# Mutational analysis of a nanobody interface

The target was an Ig-like domain-containing protein from Salmoninae.

Target sequence: SITISLLVQTTLQAFMTLKSVIATEGGLVTLSCHYNTTDTNAYLYWYKQEANDFPKHILSRFSFGPGDNAAGFKERFNASLNAKTQSVPLTIQRLQLSDSAMYYCALSEKPGVSFCHNYTCVHSFHCVK

Starting nanobody (VHH), numbered sequentially: QVQLQESGGGLVQSGGSLRLSCAASRNDFRFIAMGWYRQAPGNQRELVASILGGISPMYVDSVKGRFTISRDIAENTVYLQMNSLNPEDTAVYYCKGGRTYGPRNEDYWGKGTQVTVSS

Structure prediction before any mutation:
Amino acid sequence: SITISLLVQTTLQAFMTLKSVIATEGGLVTLSCHYNTTDTNAYLYWYKQEANDFPKHILSRFSFGPGDNAAGFKERFNASLNAKTQSVPLTIQRLQLSDSAMYYCALSEKPGVSFCHNYTCVHSFHCVK
Amino acid sequence: QVQLQESGGGLVQSGGSLRLSCAASRNDFRFIAMGWYRQAPGNQRELVASILGGISPMYVDSVKGRFTISRDIAENTVYLQMNSLNPEDTAVYYCKGGRTYGPRNEDYWGKGTQVTVSS
Repeated sequence: SITISLLVQTTLQAFMTLKSVIATEGGLVTLSCHYNTTDTNAYLYWYKQEANDFPKHILSRFSFGPGDNAAGFKERFNASLNAKTQSVPLTIQRLQLSDSAMYYCALSEKPGVSFCHNYTCVHSFHCVK
Repeated sequence: QVQLQESGGGLVQSGGSLRLSCAASRNDFRFIAMGWYRQAPGNQRELVASILGGISPMYVDSVKGRFTISRDIAENTVYLQMNSLNPEDTAVYYCKGGRTYGPRNEDYWGKGTQVTVSS
């Protein structure tokens, strides 16, 4: 148990970067995410959490095949995993005030729900008029 | 099939403390996010606190500074430490787990535990 606890804590602490990002309604924003892994397969996930709301999955991207977008995030949300730069930036177009939220980018050791992910970045995003 | 079970509810005087626990029936069934909701009689169920992974807690304003959410990932358990309780905290508290990947978000709910704060 000690080994498991230390691994989870070290992993989580090593990869948190918080950014505050502002953009204008109707516009477009790209939220950056850089990850670091020696695995040939990368499993990248984006999540959104509005104030006073439960976190939601936006989309997943994989280095070895296509990912998927969650329902409600298929039209205005896209991300492209770039294995050369080890990045998976999230682009949100036709910005709405309701896009204001915390955005989390996470790397996972395996597909699906896992608590071995490292959060590589966190964005506090504010959409203004 | 996984079930969530809350415990730790009860009757407590104003100013007191309670610690709620919620355990999943299987350790091999993991949630990316967990949280606590509450429902007072005649009201809608409302979020109290959530935690994404093991490190990203969020609290509604009415409980900030008084409640702390935490997880034991190895035991697949989420906790809510509730301090400085007052009568408006009286409600049934529900545990929620979310498996949030793929084409839809999947939500799992516990059966609830009663918390009653007397004046």

All structures and binding effects were predicted computationally rather than measured.

## CDR contacts around target F54, F115 and Y119

The first candidate carried K96→Y and R99→N in CDR3. K96 had rested against target F54, while R99 had no stable partner. Predicted binding fell sharply relative to the starting design, which remained the current lead. No reliable complex emerged. A tyrosine ring may have fitted poorly where the flexible lysine lay, although a cost from losing R99 could not be excluded.

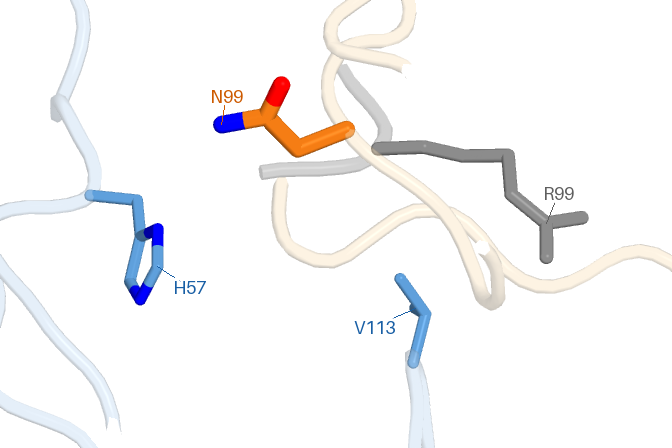
R99→N overlaid on the earlier pose near target H57 and V113, with the old side chain gray, the new one orange and target residues blue. Only one of the repeated predictions is pictured each time, with dashes for its possible hydrogen bonds; the description keeps to bonds found in a majority of the models.

F31→M in CDR1 was paired with G53→R in CDR2. F31 had grazed target F115, and the G53 backbone had hydrogen-bonded to target Y119. The result was a large predicted loss, with no convincing placement of the nanobody. Arginine may have crowded a spot where glycine let the backbone approach the target closely.

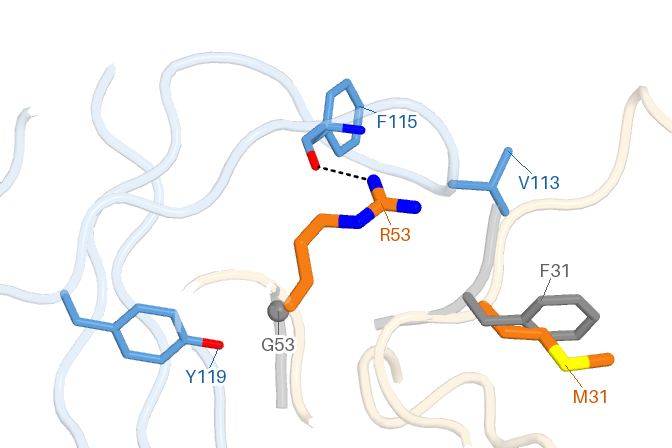
G53→R and F31→M with target V113, F115 and Y119.

Another candidate combined F31→M with A33→I, replacing a CDR1 methyl group that sat against target F54 and P55. Predicted binding was greatly reduced, and the binding mode was uncertain. Isoleucine was plausibly too bulky there, but F31→M, shared with the previous candidate, could have contributed to both losses.

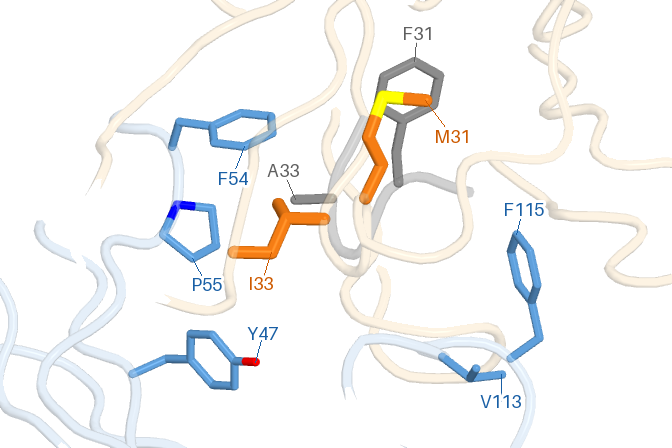
A33→I and F31→M with target Y47, F54, P55 and F115.

I32→A and I55→E removed hydrophobic side chains from CDR1 and CDR2. I32 had contacted target Y47, F115 and H117, and I55 had contacted target M16 and Y119. The pair gave a predicted gain and became the current lead. A32 retained only the contact with Y47, and E55 brushed target A14. These sparser contacts did not explain the gain, though a smaller residue at 32 may have let neighbouring loops settle differently.

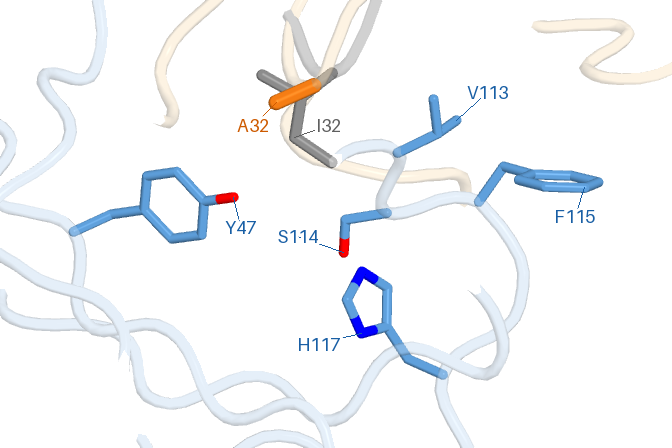
I32→A with target Y47, F115 and H117.

## CDR3 and CDR2 around target Y47 and H57

G97→V and T100→I were introduced together in CDR3. G97 had lightly touched target F54, while T100 lay against target H57 and hydrogen-bonded through its backbone to target Y47. A large predicted loss followed, leaving no trustworthy contacts to inspect. Glycine permits backbone shapes that valine disfavours, so distortion of the loop's base was one possible cause.

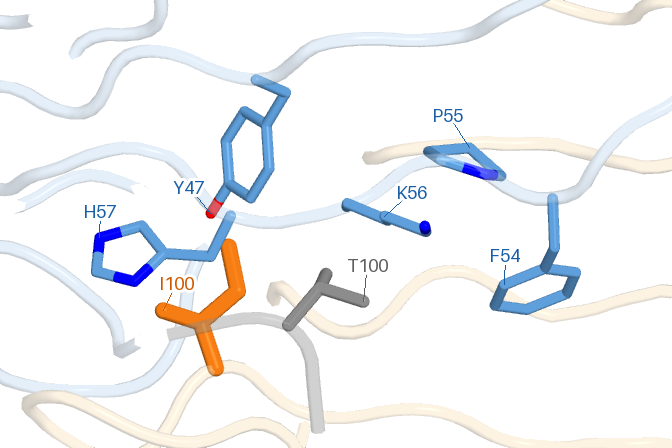
T100→I overlaid on the earlier pose, with target Y47, F54 and H57.

Further along CDR3, Y101→Q was combined with P103→F. Y101 had contacted target Y45, H57 and G112, and P103 had shared a backbone-to-backbone hydrogen bond with target A71. Predicted binding was reduced. Q101 only skimmed G112, F103 lay against target F62, G67 and D68 without the A71 bond, and nanobody N105 lost contact with target K56. The new ring apparently did not compensate for giving up the tyrosine's broad packing and the proline's rigidity.

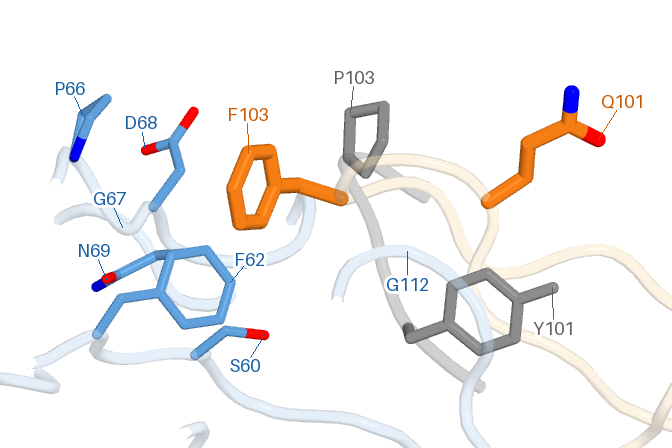
P103→F and Y101→Q with target F62, G67, D68 and G112.

L52→D and N105→D placed acidic residues in CDR2 and CDR3. L52 had nestled among target Y47, P55 and Y104, while N105 touched target K56 and H57 and hydrogen-bonded to the H57 backbone. Predicted binding dropped steeply, and the complex was poorly defined. Burying a carboxylate among aromatic and proline rings was probably costly, and aspartate at 105 also lacked asparagine's side-chain hydrogen-bond donor.

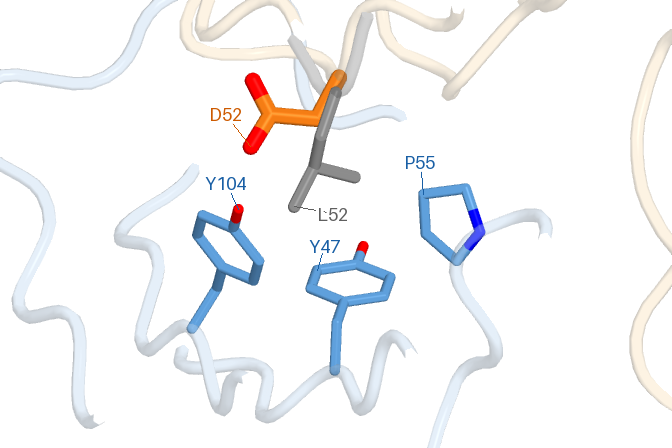
L52→D overlaid on the earlier pose, with target Y47, P55 and Y104.

S50→A and T100→V each eliminated a hydroxyl group. S50 in CDR2 had hydrogen-bonded to target Q49 and touched target F54, and T100 had engaged target Y47 and H57. Predicted binding was essentially unchanged, so the current lead was retained. The nanobody nevertheless docked differently: A50 met target G112, while V100 contacted target Y47, Y104, A106 and F115 and formed a backbone hydrogen bond to target T120. The similar outcome therefore did not show that the Q49 bond was dispensable in the original orientation.

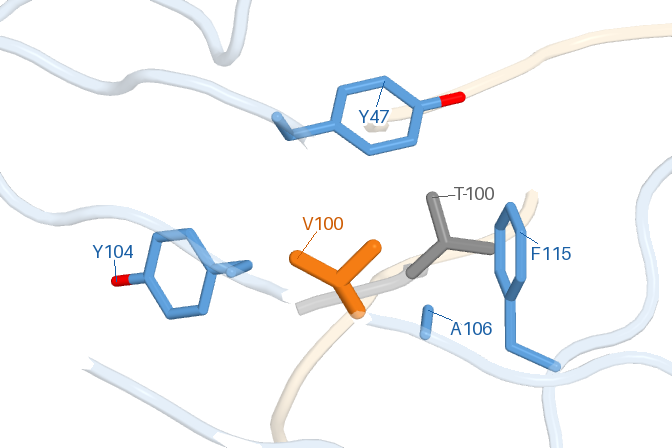
T100→V with target Y47, Y104, A106 and F115, the earlier nanobody overlaid on the new pose.

T100→V was also tested with G102→R. Both original residues had engaged target H57, T100 by packing and G102 through a backbone hydrogen bond. There was no appreciable predicted gain or loss, and neither mutation was kept. V100 still touched H57, while R102 reached target F62 and formed a salt bridge with target D68. The nanobody shifted, however, separating its P103 from target A71 and its N105 from target K56, which may have cancelled the benefit of the charge pair.

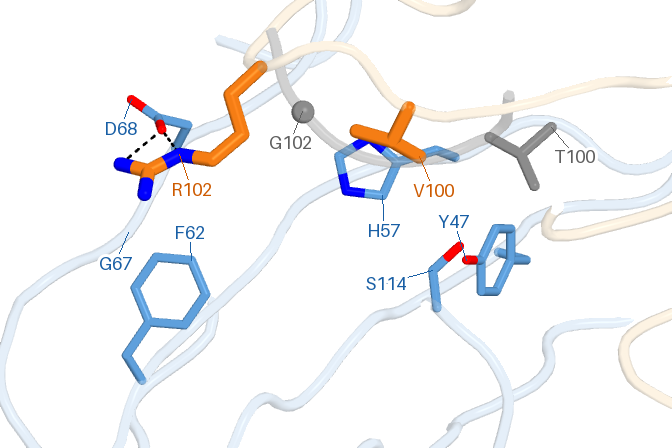
T100→V and G102→R with target H57, F62 and D68, the earlier nanobody overlaid on the new pose.

## The target's G112–S114 segment and Y104 patch

R30→D reversed a CDR1 charge, and S56→L enlarged a CDR2 side chain. R30 had leaned on target V113, and S56 had made only glancing contact with target M16 and Y104. Predicted binding improved, and both mutations joined the current lead. D30 contacted target G112 and S114 and hydrogen-bonded to the backbone of V113 and S114, while L56 packed against target Q13, M16, Y104 and Y119. Nanobody I73 also gained contact with S114, whereas nanobody Y101 left G112. Aspartate readily accepts hydrogen bonds from backbone amides, and leucine suits a largely nonpolar patch, so either mutation could have driven the gain.

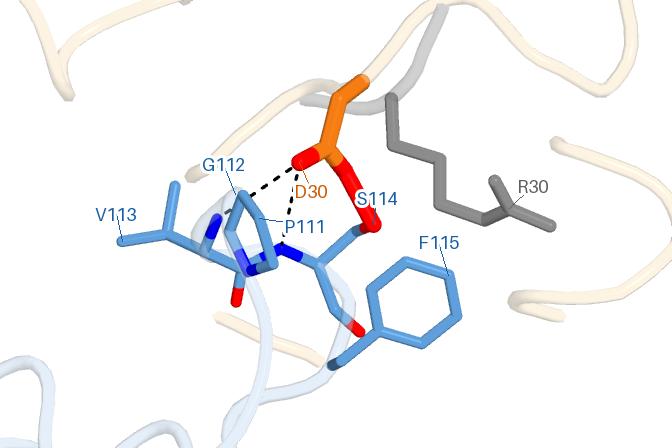
R30→D with target G112, V113 and S114.

G35→S was paired with L52→I. G35 in CDR1 had just reached target F54, while L52 contacted target Y47, P55, Y104 and Y119 and bonded to Y119 through its backbone. The candidate showed a large predicted loss and no dependable docking geometry. Isoleucine preserved hydrophobicity but branched closer to the backbone, suggesting that shape mattered at 52, that position 35 had no spare room, or both.

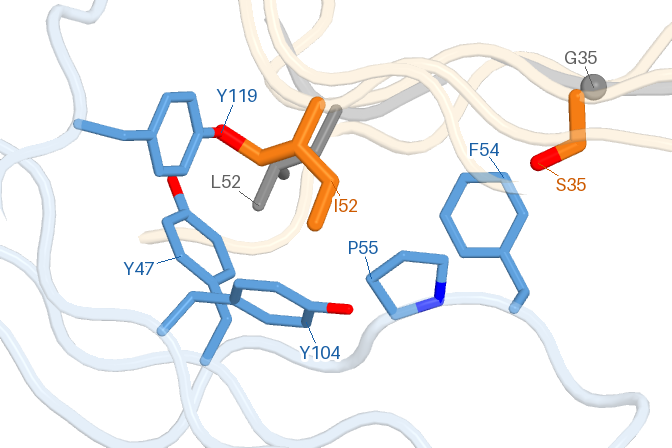
L52→I and G35→S with target Y47, F54, P55, Y104 and Y119.

L52→T and L56→V shortened the CDR2 leucines whose contacts overlapped at target Y104 and Y119. Predicted binding was much weaker than for the current lead, and the new residues could not be placed reliably. These shorter, β-branched side chains probably could not cover the same hydrophobic surface.

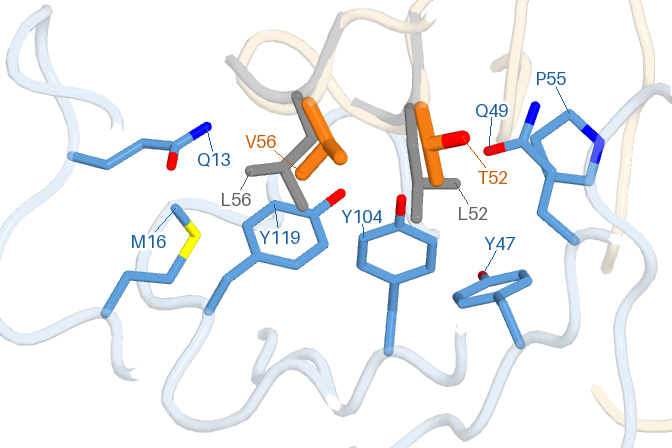
L52→T and L56→V overlaid on the earlier pose, with target M16, P55, Y104 and Y119.

## Target F54 and the surrounding surface

A33→V and G53→T altered the alanine beside target F54 and P55 and the glycine whose backbone bonded to target Y119. The outcome was a predicted loss. V33 kept both neighbours, T53 touched and hydrogen-bonded to Y119, and nanobody Y37 gained contact with F54, so the contacts offered no clear explanation. Together with the larger losses involving isoleucine and arginine here, the result suggested that added bulk strained one or both positions.

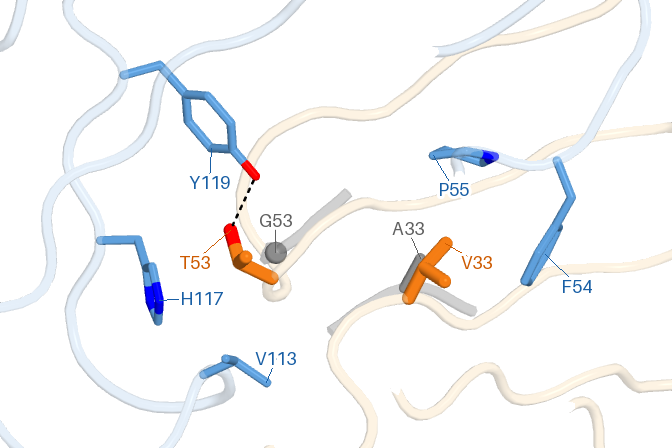
G53→T and A33→V with target F54, P55 and Y119.

G35→R and G97→S added side chains to glycines at the fringe of target F54. Predicted binding was severely reduced, with no well-defined complex. Each position had now featured in large losses with different replacements, consistent with tight space or a need for glycine's flexibility, although neither was mutated alone.

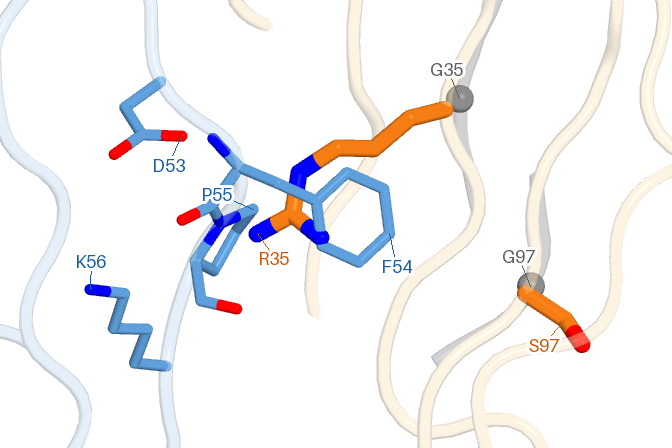
G35→R and G97→S overlaid on the earlier pose, with target D53, F54, P55 and K56.

D30→T was combined with G98→V. D30 had hydrogen-bonded to the backbone of target V113 and S114, and G98 in CDR3 had marginal contact with target F54. This produced a large predicted loss and left the nanobody's position unresolved. Threonine may have failed to replace the carboxylate's bonds, or valine may have disturbed CDR3 beside F54.

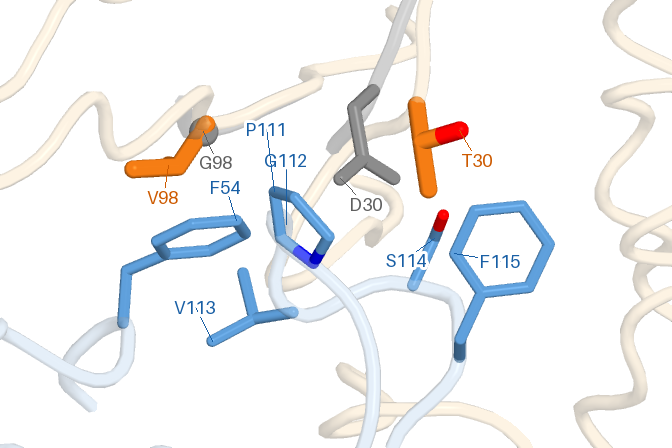
D30→T and G98→V overlaid on the earlier pose, with target F54, V113 and S114.

M58→N and G102→N introduced asparagines into CDR2 and CDR3. M58 had rested on target Q49, and G102 by then only grazed target H57 and A70. A predicted gain made this candidate the current lead. N58 kept little contact with Q49, but N102 packed against H57 and restored the backbone hydrogen bond to it. Nanobody Y37 met target F54, T100 met target Y45, and Y101 hydrogen-bonded to target D68. In exchange, nanobody L52 lost its contact with target Y47 and its bond to target Y119, and nanobody I73 left target S114. Better seating of CDR3 was a plausible cause, though the mutations' contributions could not be separated.

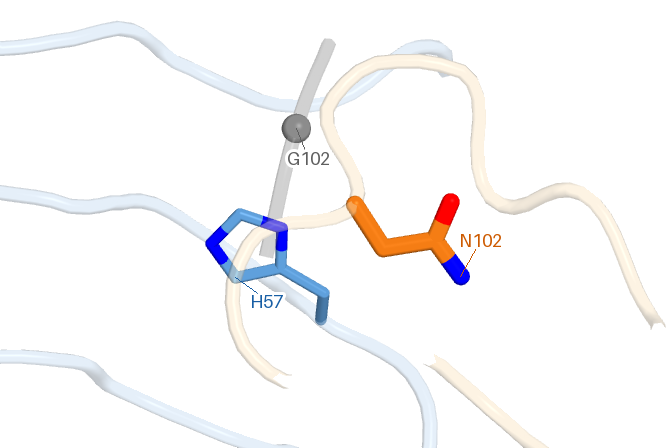
G102→N with target H57.

## The assembled interface

The best design carried R30→D, I32→A, I55→E, S56→L, M58→N and G102→N. Its predicted binding was greatly improved over the start, and its interface was modelled with confidence.

Final sequence: QVQLQESGGGLVQSGGSLRLSCAASRNDFDFAAMGWYRQAPGNQRELVASILGGELPNYVDSVKGRFTISRDIAENTVYLQMNSLNPEDTAVYYCKGGRTYNPRNEDYWGKGTQVTVSS

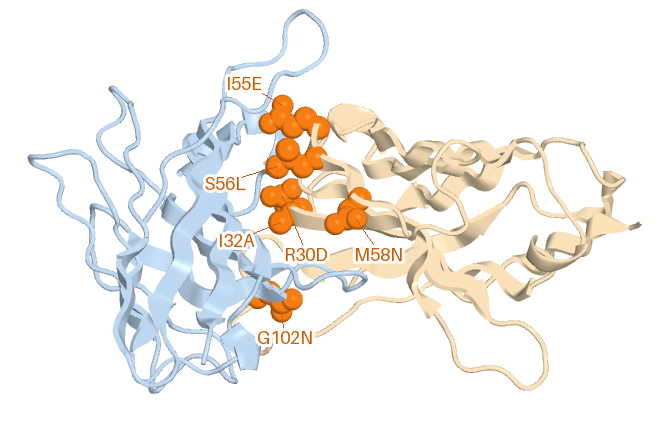
The final complex, with the target pale blue, the nanobody pale orange and side chains that differ from the start as orange spheres.

Because mutations came in pairs, preferences at single positions remained inferences. The predictions favored a nanobody that surrounded target F54 with A33, Y37, S50 and K96 and covered the hydrophobic patch of target M16, P55 and Y104 with leucines at 52 and 56. They also favored aspartate at 30 to bond with the target's V113–S114 backbone, and a small residue at 32 beside target Y47. In CDR3, the preferred arrangement had asparagines at 102 and 105 engaging target H57, tyrosine at 101 spanning target Y45, F62 and D68, and proline at 103 bonding through its backbone to target A71. Polar residues were accommodated at 55 and 58.

The predictions disfavored candidates that enlarged nanobody A33 or the glycines at 35, 53, 97 and 98, placed charged or β-branched residues at 52, or replaced Y101 and P103 together. New contacts, even a salt bridge, brought no predicted gain when the CDR3 backbone bond to target A71 was lost along the way.